Edits to an antibody Fv against a peptidase S26 domain-containing protein from Liliopsida

Target sequence: MAWTNFGFWARSVPHRIRNIPWQSISSEAVGRCFLVAKFACFIHVTNNYVFGVALVHGPSMLPTLNLSGDVLLVDRVSTHLGNVSIGDVVLIQSPEDPKKIVTKRVTGLEGDSVTFLVNPVHGERSMPRTLVVPKDHVWVTGDNPLLSRDSRHFGSVPYALIKGKAFCRVWPPEGFGLLNKGG

Starting Fv, numbered sequentially along each chain: VH: QVQLVESGGGVVQPGRSLRLSCAASGFSLSHSGMHWVRQAPGKGLEWVAIIYGSRSRTYYADSVKGRFTISRDNSKNTLHLQMNSLRAEDTAIYYCARNQIFITPHGVSYVLDVWGQGTTVTVSS VL: QSVLTQPPSVSEAPRQRVTISCSGSSSISGGLSMNWYQQFPGKAPKLLIYYNNYRLSGVSDRFSGSKSGTSASLAISGLQSEDEAYYYCAAFLRGVGSWVFGGGTKLTVL

The two are predicted to dock like this:
């Protein structure tokens, strides 16, 4: 008794599946996948060539940036055009480790004369050095010089190593705002 | 050894133009940020303009924007300030000054380390 | 929005100590390092102090600077008659590339 009813049930399941408009669902699914792929491609291109988002870490930009957890908007067009000014916060490819991107502040432009102490941990015996920033280079310094490896250690940075200009913090919400305020 | 000497000051009527020059010796202007700073009679110092060494980027105080133009001539190692549409309140001693960047263990300092002796501009009718 | 505020004048007897104050809004003096310039009448300004308390090479150790919060100070010990001059505090606004000067303080040695 139960087997005849179950067998009838099993045969009717394929007919219910056959009534589903598989061609229409498949066409819509392909269209939605293509739309998602176009949107992902648009986001990828924008992030790499126009605007980006960067998660930053480290003590070198304290107190301007937190030790971790800051999310910055990055302008890549301005740096591609070489439009970098004193006070800009930039993402650079580290001259010391080409796989690392570090965040520093532009403190000198080409032609600027910069005077600094080499190895300030040793104190009074360090002699001041003066260097002129070469053509197509910038001088970068962390906002926390005691815990920053920057142009005092690896020299001026070519424009080609500047990967973007961070202009705005969008996370955390209490730190939301522009980064180029004051000196 | 490093020296700045201003020239081109004088007495002019309102609405006229005057061009100041600043001759640099002992260093190259093409590799230094340069400022003009003015001081009205009996008053304090007022920043006027900057030209950066790189790409000759310029910035101006709001009081002179659109009327004054800062420039440099690298072949003569001279800095210039073209002052148009002069007003009585532009009467001052005009100094050129060299920008320097001093990096300390505690942070970055921008300074005006070398000043010229100044040139006097008087705008009166 | 505010400029740097200095007293218009200070005076003190020779060999004493004098302090010249400089204050501004928290947006100006709270986040910026302070420079100090000396100007004799008829002469160009001369840099004395940079980054709040660093003396330029060749400046007497009688000159010292300090900064606490939005207030900066220039102190001159062992006051001499040749210290009689105008003293300006100044800050650089790197985002706009401009300088802000205090109104200046005339130091008189009595």

All structures and outcomes here are model predictions, untested by experiment.

Mutant 1. Heavy-chain R55T + G107Q was examined. R55 in CDR-H2 had hydrogen-bonded to the target G82 backbone, and G107 in CDR-H3 had grazed target P145. Predicted binding was greatly diminished, and the edits were dropped. No reliable complex emerged, leaving the cause unclear, although threonine lacks arginine's reach and glutamine needs more room than glycine.

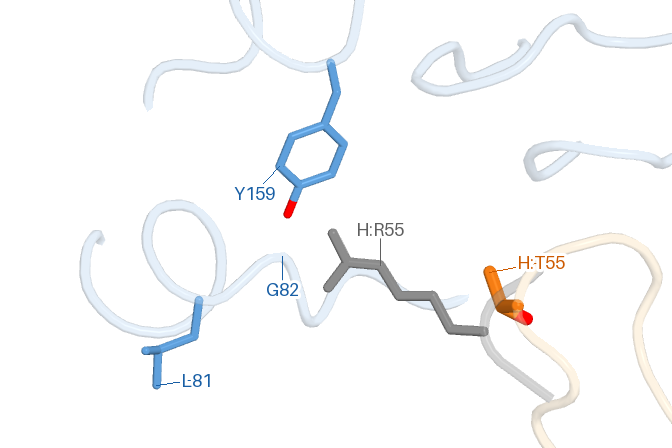
Heavy-chain R55T near target L81, G82 and Y159, with the old side chain gray, the new one orange and target residues blue. Each close-up shows one of several predicted models, with close polar atoms joined by dashes; only those that persist from model to model count as bonds in the text.

Mutant 2. Heavy-chain S32G + Q100W replaced a CDR-H1 serine whose backbone bonded to target G111 and a CDR-H3 glutamine that brushed target S113. The pair raised predicted binding and became the parent sequence. G32 kept the backbone bond, while W100 lay against target S113 and T130 and hydrogen-bonded to T115. The broad indole plausibly covered unused strand surface, though neither edit was tried alone.

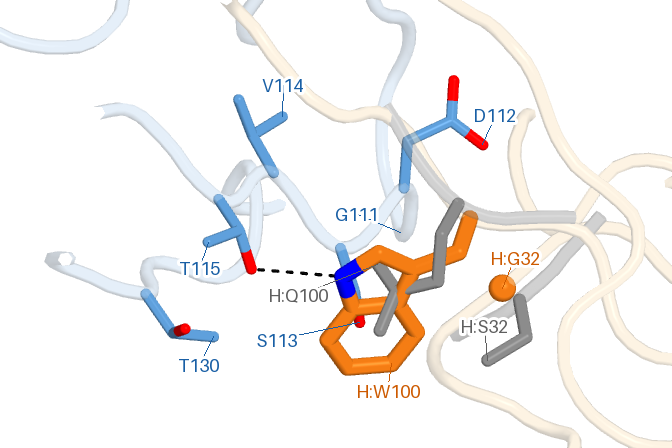
Heavy-chain Q100W + S32G with target G111 through T115 and T130.

Mutant 3. Heavy-chain I101M was combined with light-chain R94I. I101 had rested on target D112 and V114 and paired its backbone with S113 and T115. R94, in CDR-L3, had contacted target I86, G87, R105 and G183 and bonded to the G182 and G183 backbone. The computed verdict was strongly detrimental, so the parent sequence stayed. No dependable pose was found; losing either the strand-favoring isoleucine or arginine's hydrogen-bond donors could have been responsible.

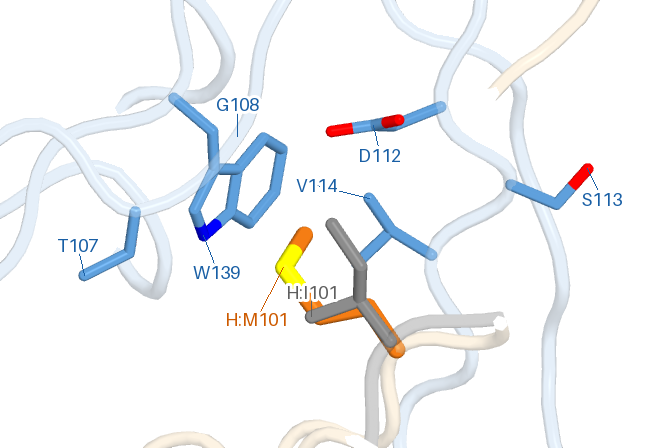
Heavy-chain I101M among target T107, D112, V114 and W139.

Mutant 4. Heavy-chain Y52W + I101Q enlarged the CDR-H2 ring lying on target I86 and replaced the isoleucine beside target V114. The predicted effect was very unfavorable, and the pair was discarded. The complex again could not be placed reliably. Two setbacks with unbranched residues at 101 suggested that β-branching suited the strand pairing, although each had a companion edit.

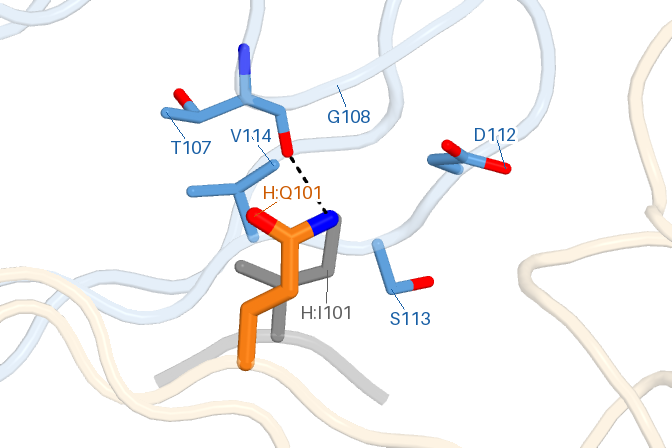
Heavy-chain I101Q near target T107, D112 and V114.

Mutant 5. Heavy-chain S54G + light-chain G95D was examined next. S54 had touched target E110 and bonded to its backbone; G95 had shared a backbone bond with target I86. Predicted binding was essentially unaffected, and the parent sequence stood. G54 kept its bond, D95 made no lasting contact, and heavy-chain Y52 gained target L109. Neither original residue appeared essential.

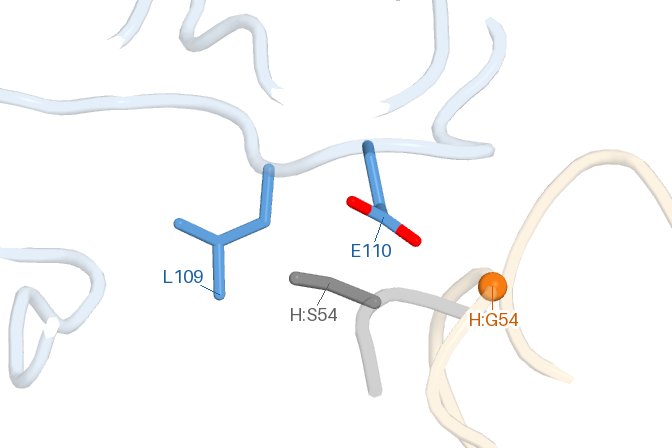
Heavy-chain S54G beside target L109 and E110.

Mutant 6. Heavy-chain F102I + G107D changed the CDR-H3 ring covering target T115 and the glycine near target P145. It sharply lowered predicted binding and was set aside. I102 only skimmed target T115 and L117, and D107 had no stable partner, although heavy-chain Y52 gained contacts with target L109 and D112. Lost aromatic coverage or a loop needing glycine could explain this; the latter would also fit mutant 1.

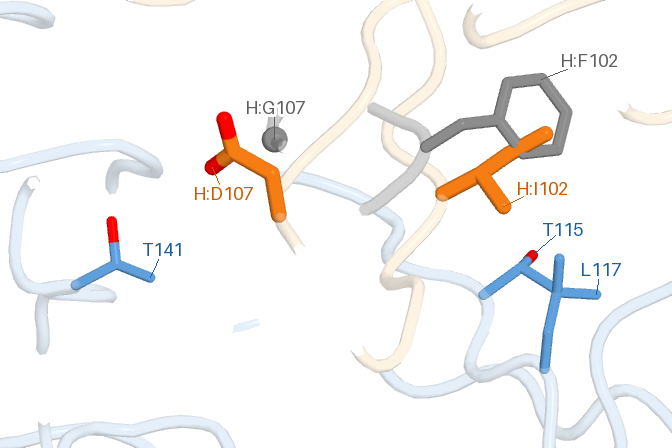
Heavy-chain F102I + G107D with target T115, L117 and T141.

Mutant 7. Heavy-chain P105Y was joined by light-chain G97Q. P105 had leaned on target L117, while G97 in CDR-L3 had no persistent contact. The computed verdict was beneficial, making this the parent sequence. Y105 retained target L117 and hydrogen-bonded to S126, and Q97 reached the target I86 backbone. Both longer side chains probably helped by extending the interface, in unknown proportions.

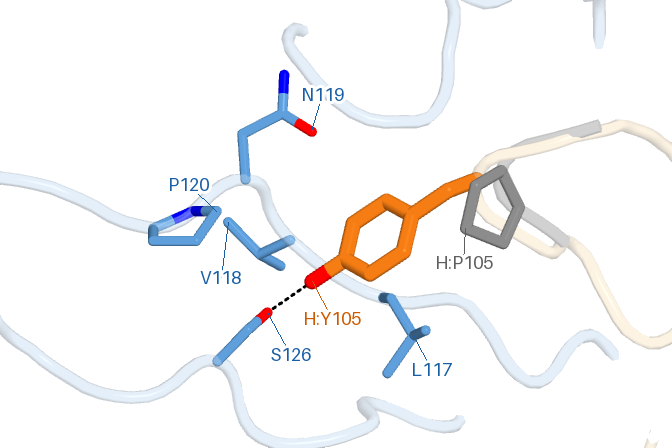
Heavy-chain P105Y with target L117 through P120 and S126.

Mutant 8. Heavy-chain T104P was paired with light-chain R94Y. T104 had grazed target R152; R94 had contacted target I86, G87 and R105 and bonded to the K181 and G182 backbone. The effect on predicted binding was severely detrimental, and neither edit was kept. Y94 lay against target I86, G87 and G182 without those hydrogen bonds. P104 gained a backbone bond to target R152, but other CDR-H3 contacts shifted. Removing the like-charge pairing with target R105 apparently could not offset lost bonds or a distorted loop.

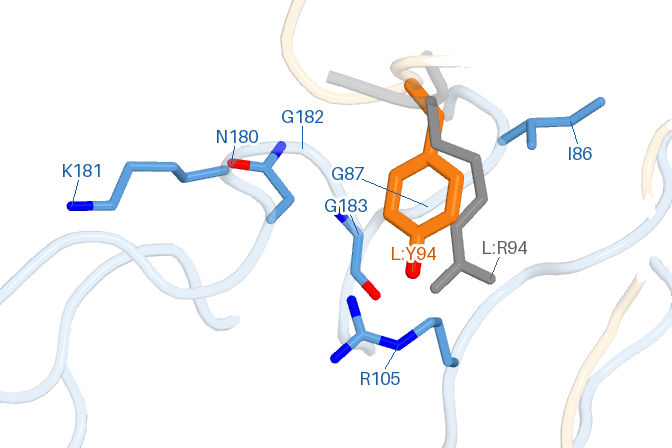
Light-chain R94Y among target I86, G87, R105 and N180 through G183.

Mutant 9. Heavy-chain Y52N + T104N was examined. Y52 had covered target I86 and L109, and T104 had brushed target R152. Modelled binding was about unchanged, so the parent sequence remained. Both asparagines made only glancing contacts, and heavy-chain Y105 lost its bond to target S126. That bond and the ring at 52 therefore seemed dispensable.

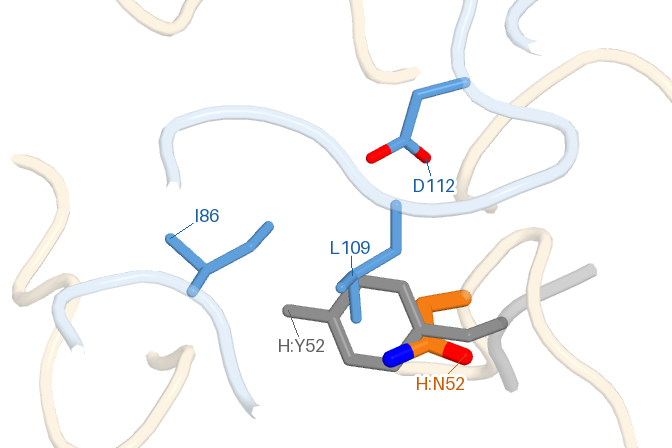
Heavy-chain Y52N near target I86, L109 and D112.

Mutant 10. Heavy-chain G53V + I103D replaced a glycine skimming target E110 and an isoleucine that sat against target V114, F116, W139 and R152, its backbone bonded to T115. The pair raised predicted binding and became the parent sequence. V53 settled on target G111. D103 formed a salt bridge with target R152, hydrogen bonds with W139 and T141, and an additional backbone bond with L117. This seemingly hydrophobic site offered polar partners that probably repaid burying a carboxylate, though V53 may have contributed.

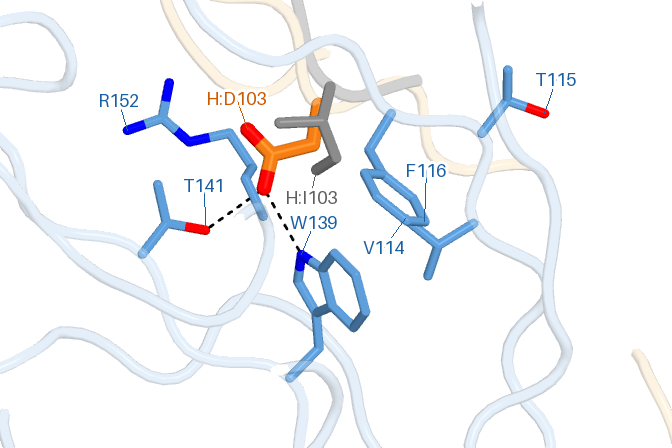
Heavy-chain I103D among target V114, T115, F116, W139, T141 and R152.

Mutant 11. Heavy-chain R55L + light-chain R94N replaced two arginines. R55 had bonded to the target L81 and G82 backbone; R94 had spanned target I86, G87, G182 and G183 and bonded to K181. The computed verdict was detrimental, and both arginines stayed. L55 held no contact, and heavy-chain R57 lost its bond to target S85. N94 still bonded to the target K181 and G182 backbone but no longer lay against G87 or G183. Both positions seemed to favor reach combined with hydrogen-bond donors.

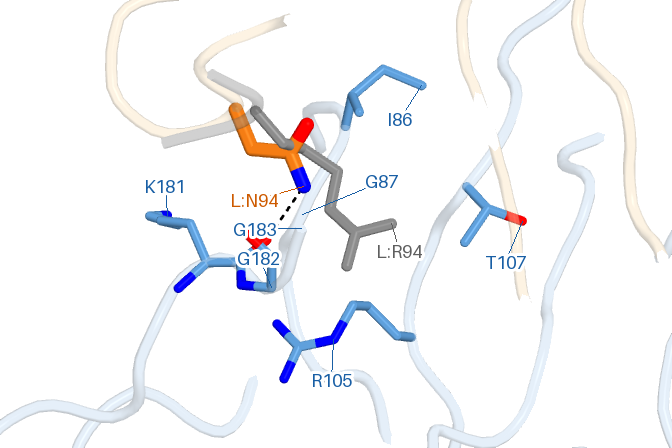
Light-chain R94N near target I86, G87, R105 and K181 through G183.

Mutant 12. Heavy-chain D103V + Y110R altered the aspartate paired with target R152 and a CDR-H3 tyrosine that lay on target I86 and bonded to the T107 backbone. The predicted effect was unfavorable, and the pair was dropped. V103 kept nonpolar contacts but lost the salt bridge and every hydrogen bond except that to target T115. R110 traded its backbone bond for a salt bridge with target D112. The result was consistent with a preference for aspartate at 103, without isolating it.

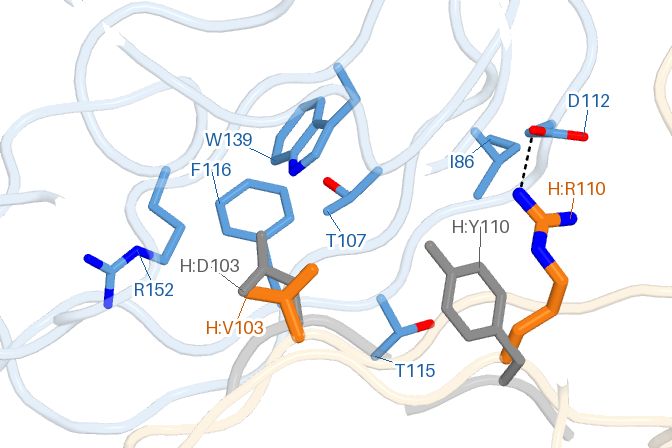
Heavy-chain D103V + Y110R with target I86, T107, D112, W139 and R152.

Mutant 13. Heavy-chain G32P + T104V was examined. G32 had bonded to the target G111 backbone, and T104 had lightly touched target L117 and R152. Predicted binding was diminished, leaving the parent sequence in place. V104 rested on target L117, but P32 lost its bond, as did heavy-chain H31 with target S113. Proline, rigid and lacking an amide hydrogen, likely disturbed CDR-H1.

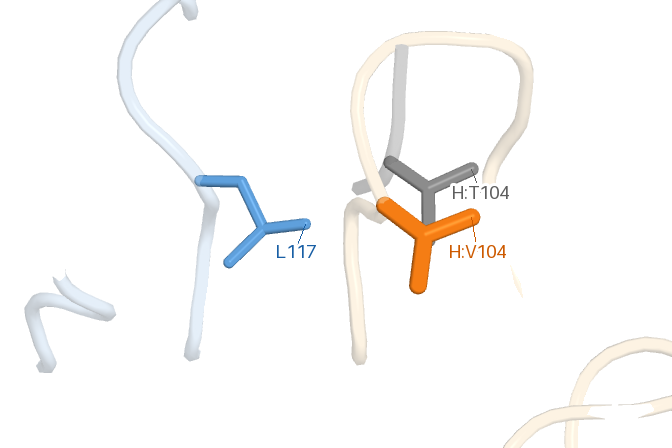
Heavy-chain T104V beside target L117.

Mutant 14. Heavy-chain R57M + light-chain L32Q changed an arginine bonded to target S85 and the V84 backbone, and a CDR-L1 leucine against target G183. Predicted binding held steady, and the parent sequence was retained. Both replacements made only faint contacts. Heavy-chain R55 picked up the target V84 backbone, perhaps compensating.

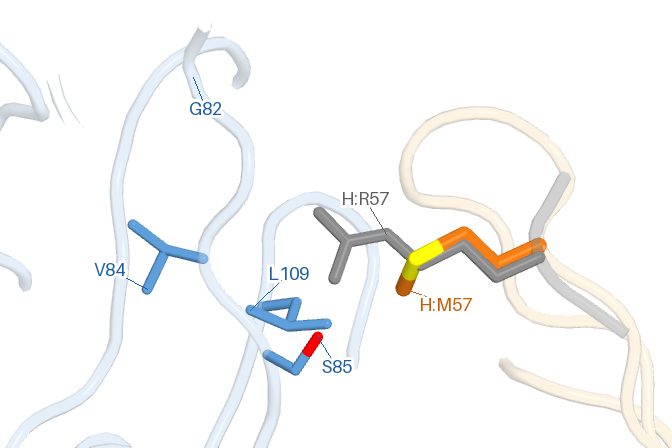
Heavy-chain R57M near target G82, V84, S85 and L109.

Mutant 15. Heavy-chain F102D + light-chain Y54I replaced the ring over target T115 and a CDR-L2 tyrosine grazing target L117. The computed verdict was detrimental, and neither was adopted. D102 scarcely reached target T115, I54 made no lasting contact, and heavy-chain D103 lost its packing with target F116 and backbone bond to L117. As in mutant 6, the phenylalanine may have helped seat the loop.

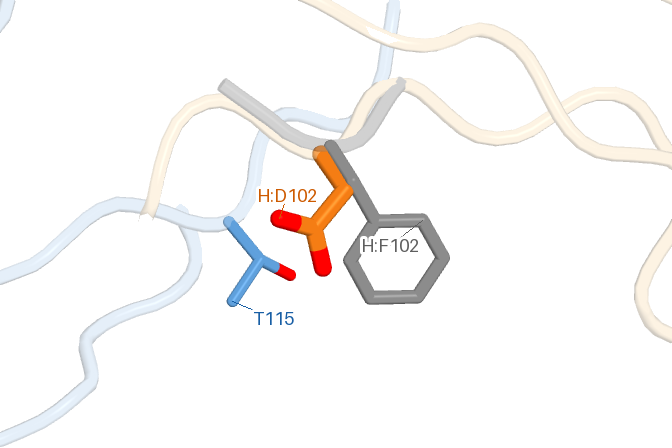
Heavy-chain F102D beside target T115.

Mutant 16. Heavy-chain H31D + Y110L changed a histidine touching target V132, with a backbone bond to S113, and the tyrosine at target I86 and T107. The predicted effect was unfavorable, so the parent sequence stayed. D31 preserved both interactions, whereas L110 lost steady contact. This pointed to the tyrosine's ring and hydroxyl, in keeping with mutant 12, though the added charge at 31 could also have mattered.

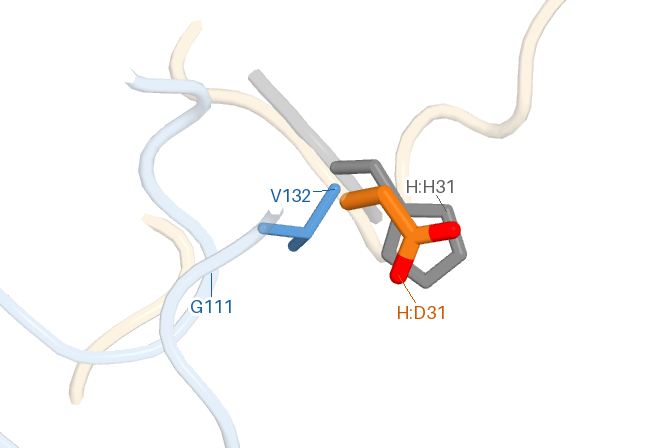
Heavy-chain H31D with target G111 and V132.

The best design was mutant 10, carrying heavy-chain S32G + G53V + Q100W + I103D + P105Y and light-chain G97Q. Its predicted binding far exceeded that of the start, with a confidently modelled interface in which heavy-chain Y105 now lay against target N119 and P120.

Final sequence: VH: QVQLVESGGGVVQPGRSLRLSCAASGFSLSHGGMHWVRQAPGKGLEWVAIIYVSRSRTYYADSVKGRFTISRDNSKNTLHLQMNSLRAEDTAIYYCARNWIFDTYHGVSYVLDVWGQGTTVTVSS VL: QSVLTQPPSVSEAPRQRVTISCSGSSSISGGLSMNWYQQFPGKAPKLLIYYNNYRLSGVSDRFSGSKSGTSASLAISGLQSEDEAYYYCAAFLRGVQSWVFGGGTKLTVL

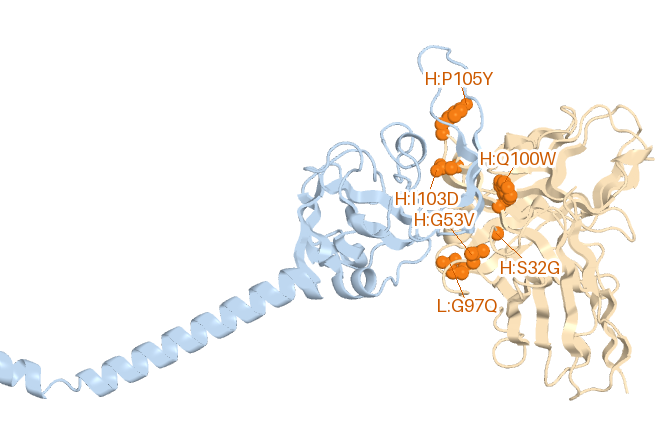
The final complex, with the target pale blue, the binder pale orange and side chains differing from the start as orange spheres.

Since all edits came in pairs, individual preferences remain inferences. The predictions favored a CDR-H3 paired backbone to backbone with target S113, T115 and L117, with heavy-chain W100 and F102 as broad rings over that strand, a β-branched I101, and D103 meeting target W139, T141 and R152. They also favored heavy-chain Y105 at the edge, a small V53 against target G111, and Y110 joining target I86 and T107. Exposed target backbone suited long hydrogen-bond donors: heavy-chain R55 at L81 and G82, light-chain Q97 at I86, and light-chain R94 at the C-terminal tail, despite nearby target R105.

Heavy-chain 54 and 57 and light-chain 32 and 95 tolerated the changes tried, and heavy-chain 52 and 104 accepted asparagine. The predictions argued against replacing heavy-chain R55, I101, F102, G107 or Y110 or light-chain R94, against proline at heavy-chain 32 or 104, and against exchanging the aspartate at heavy-chain 103 for a purely nonpolar side chain.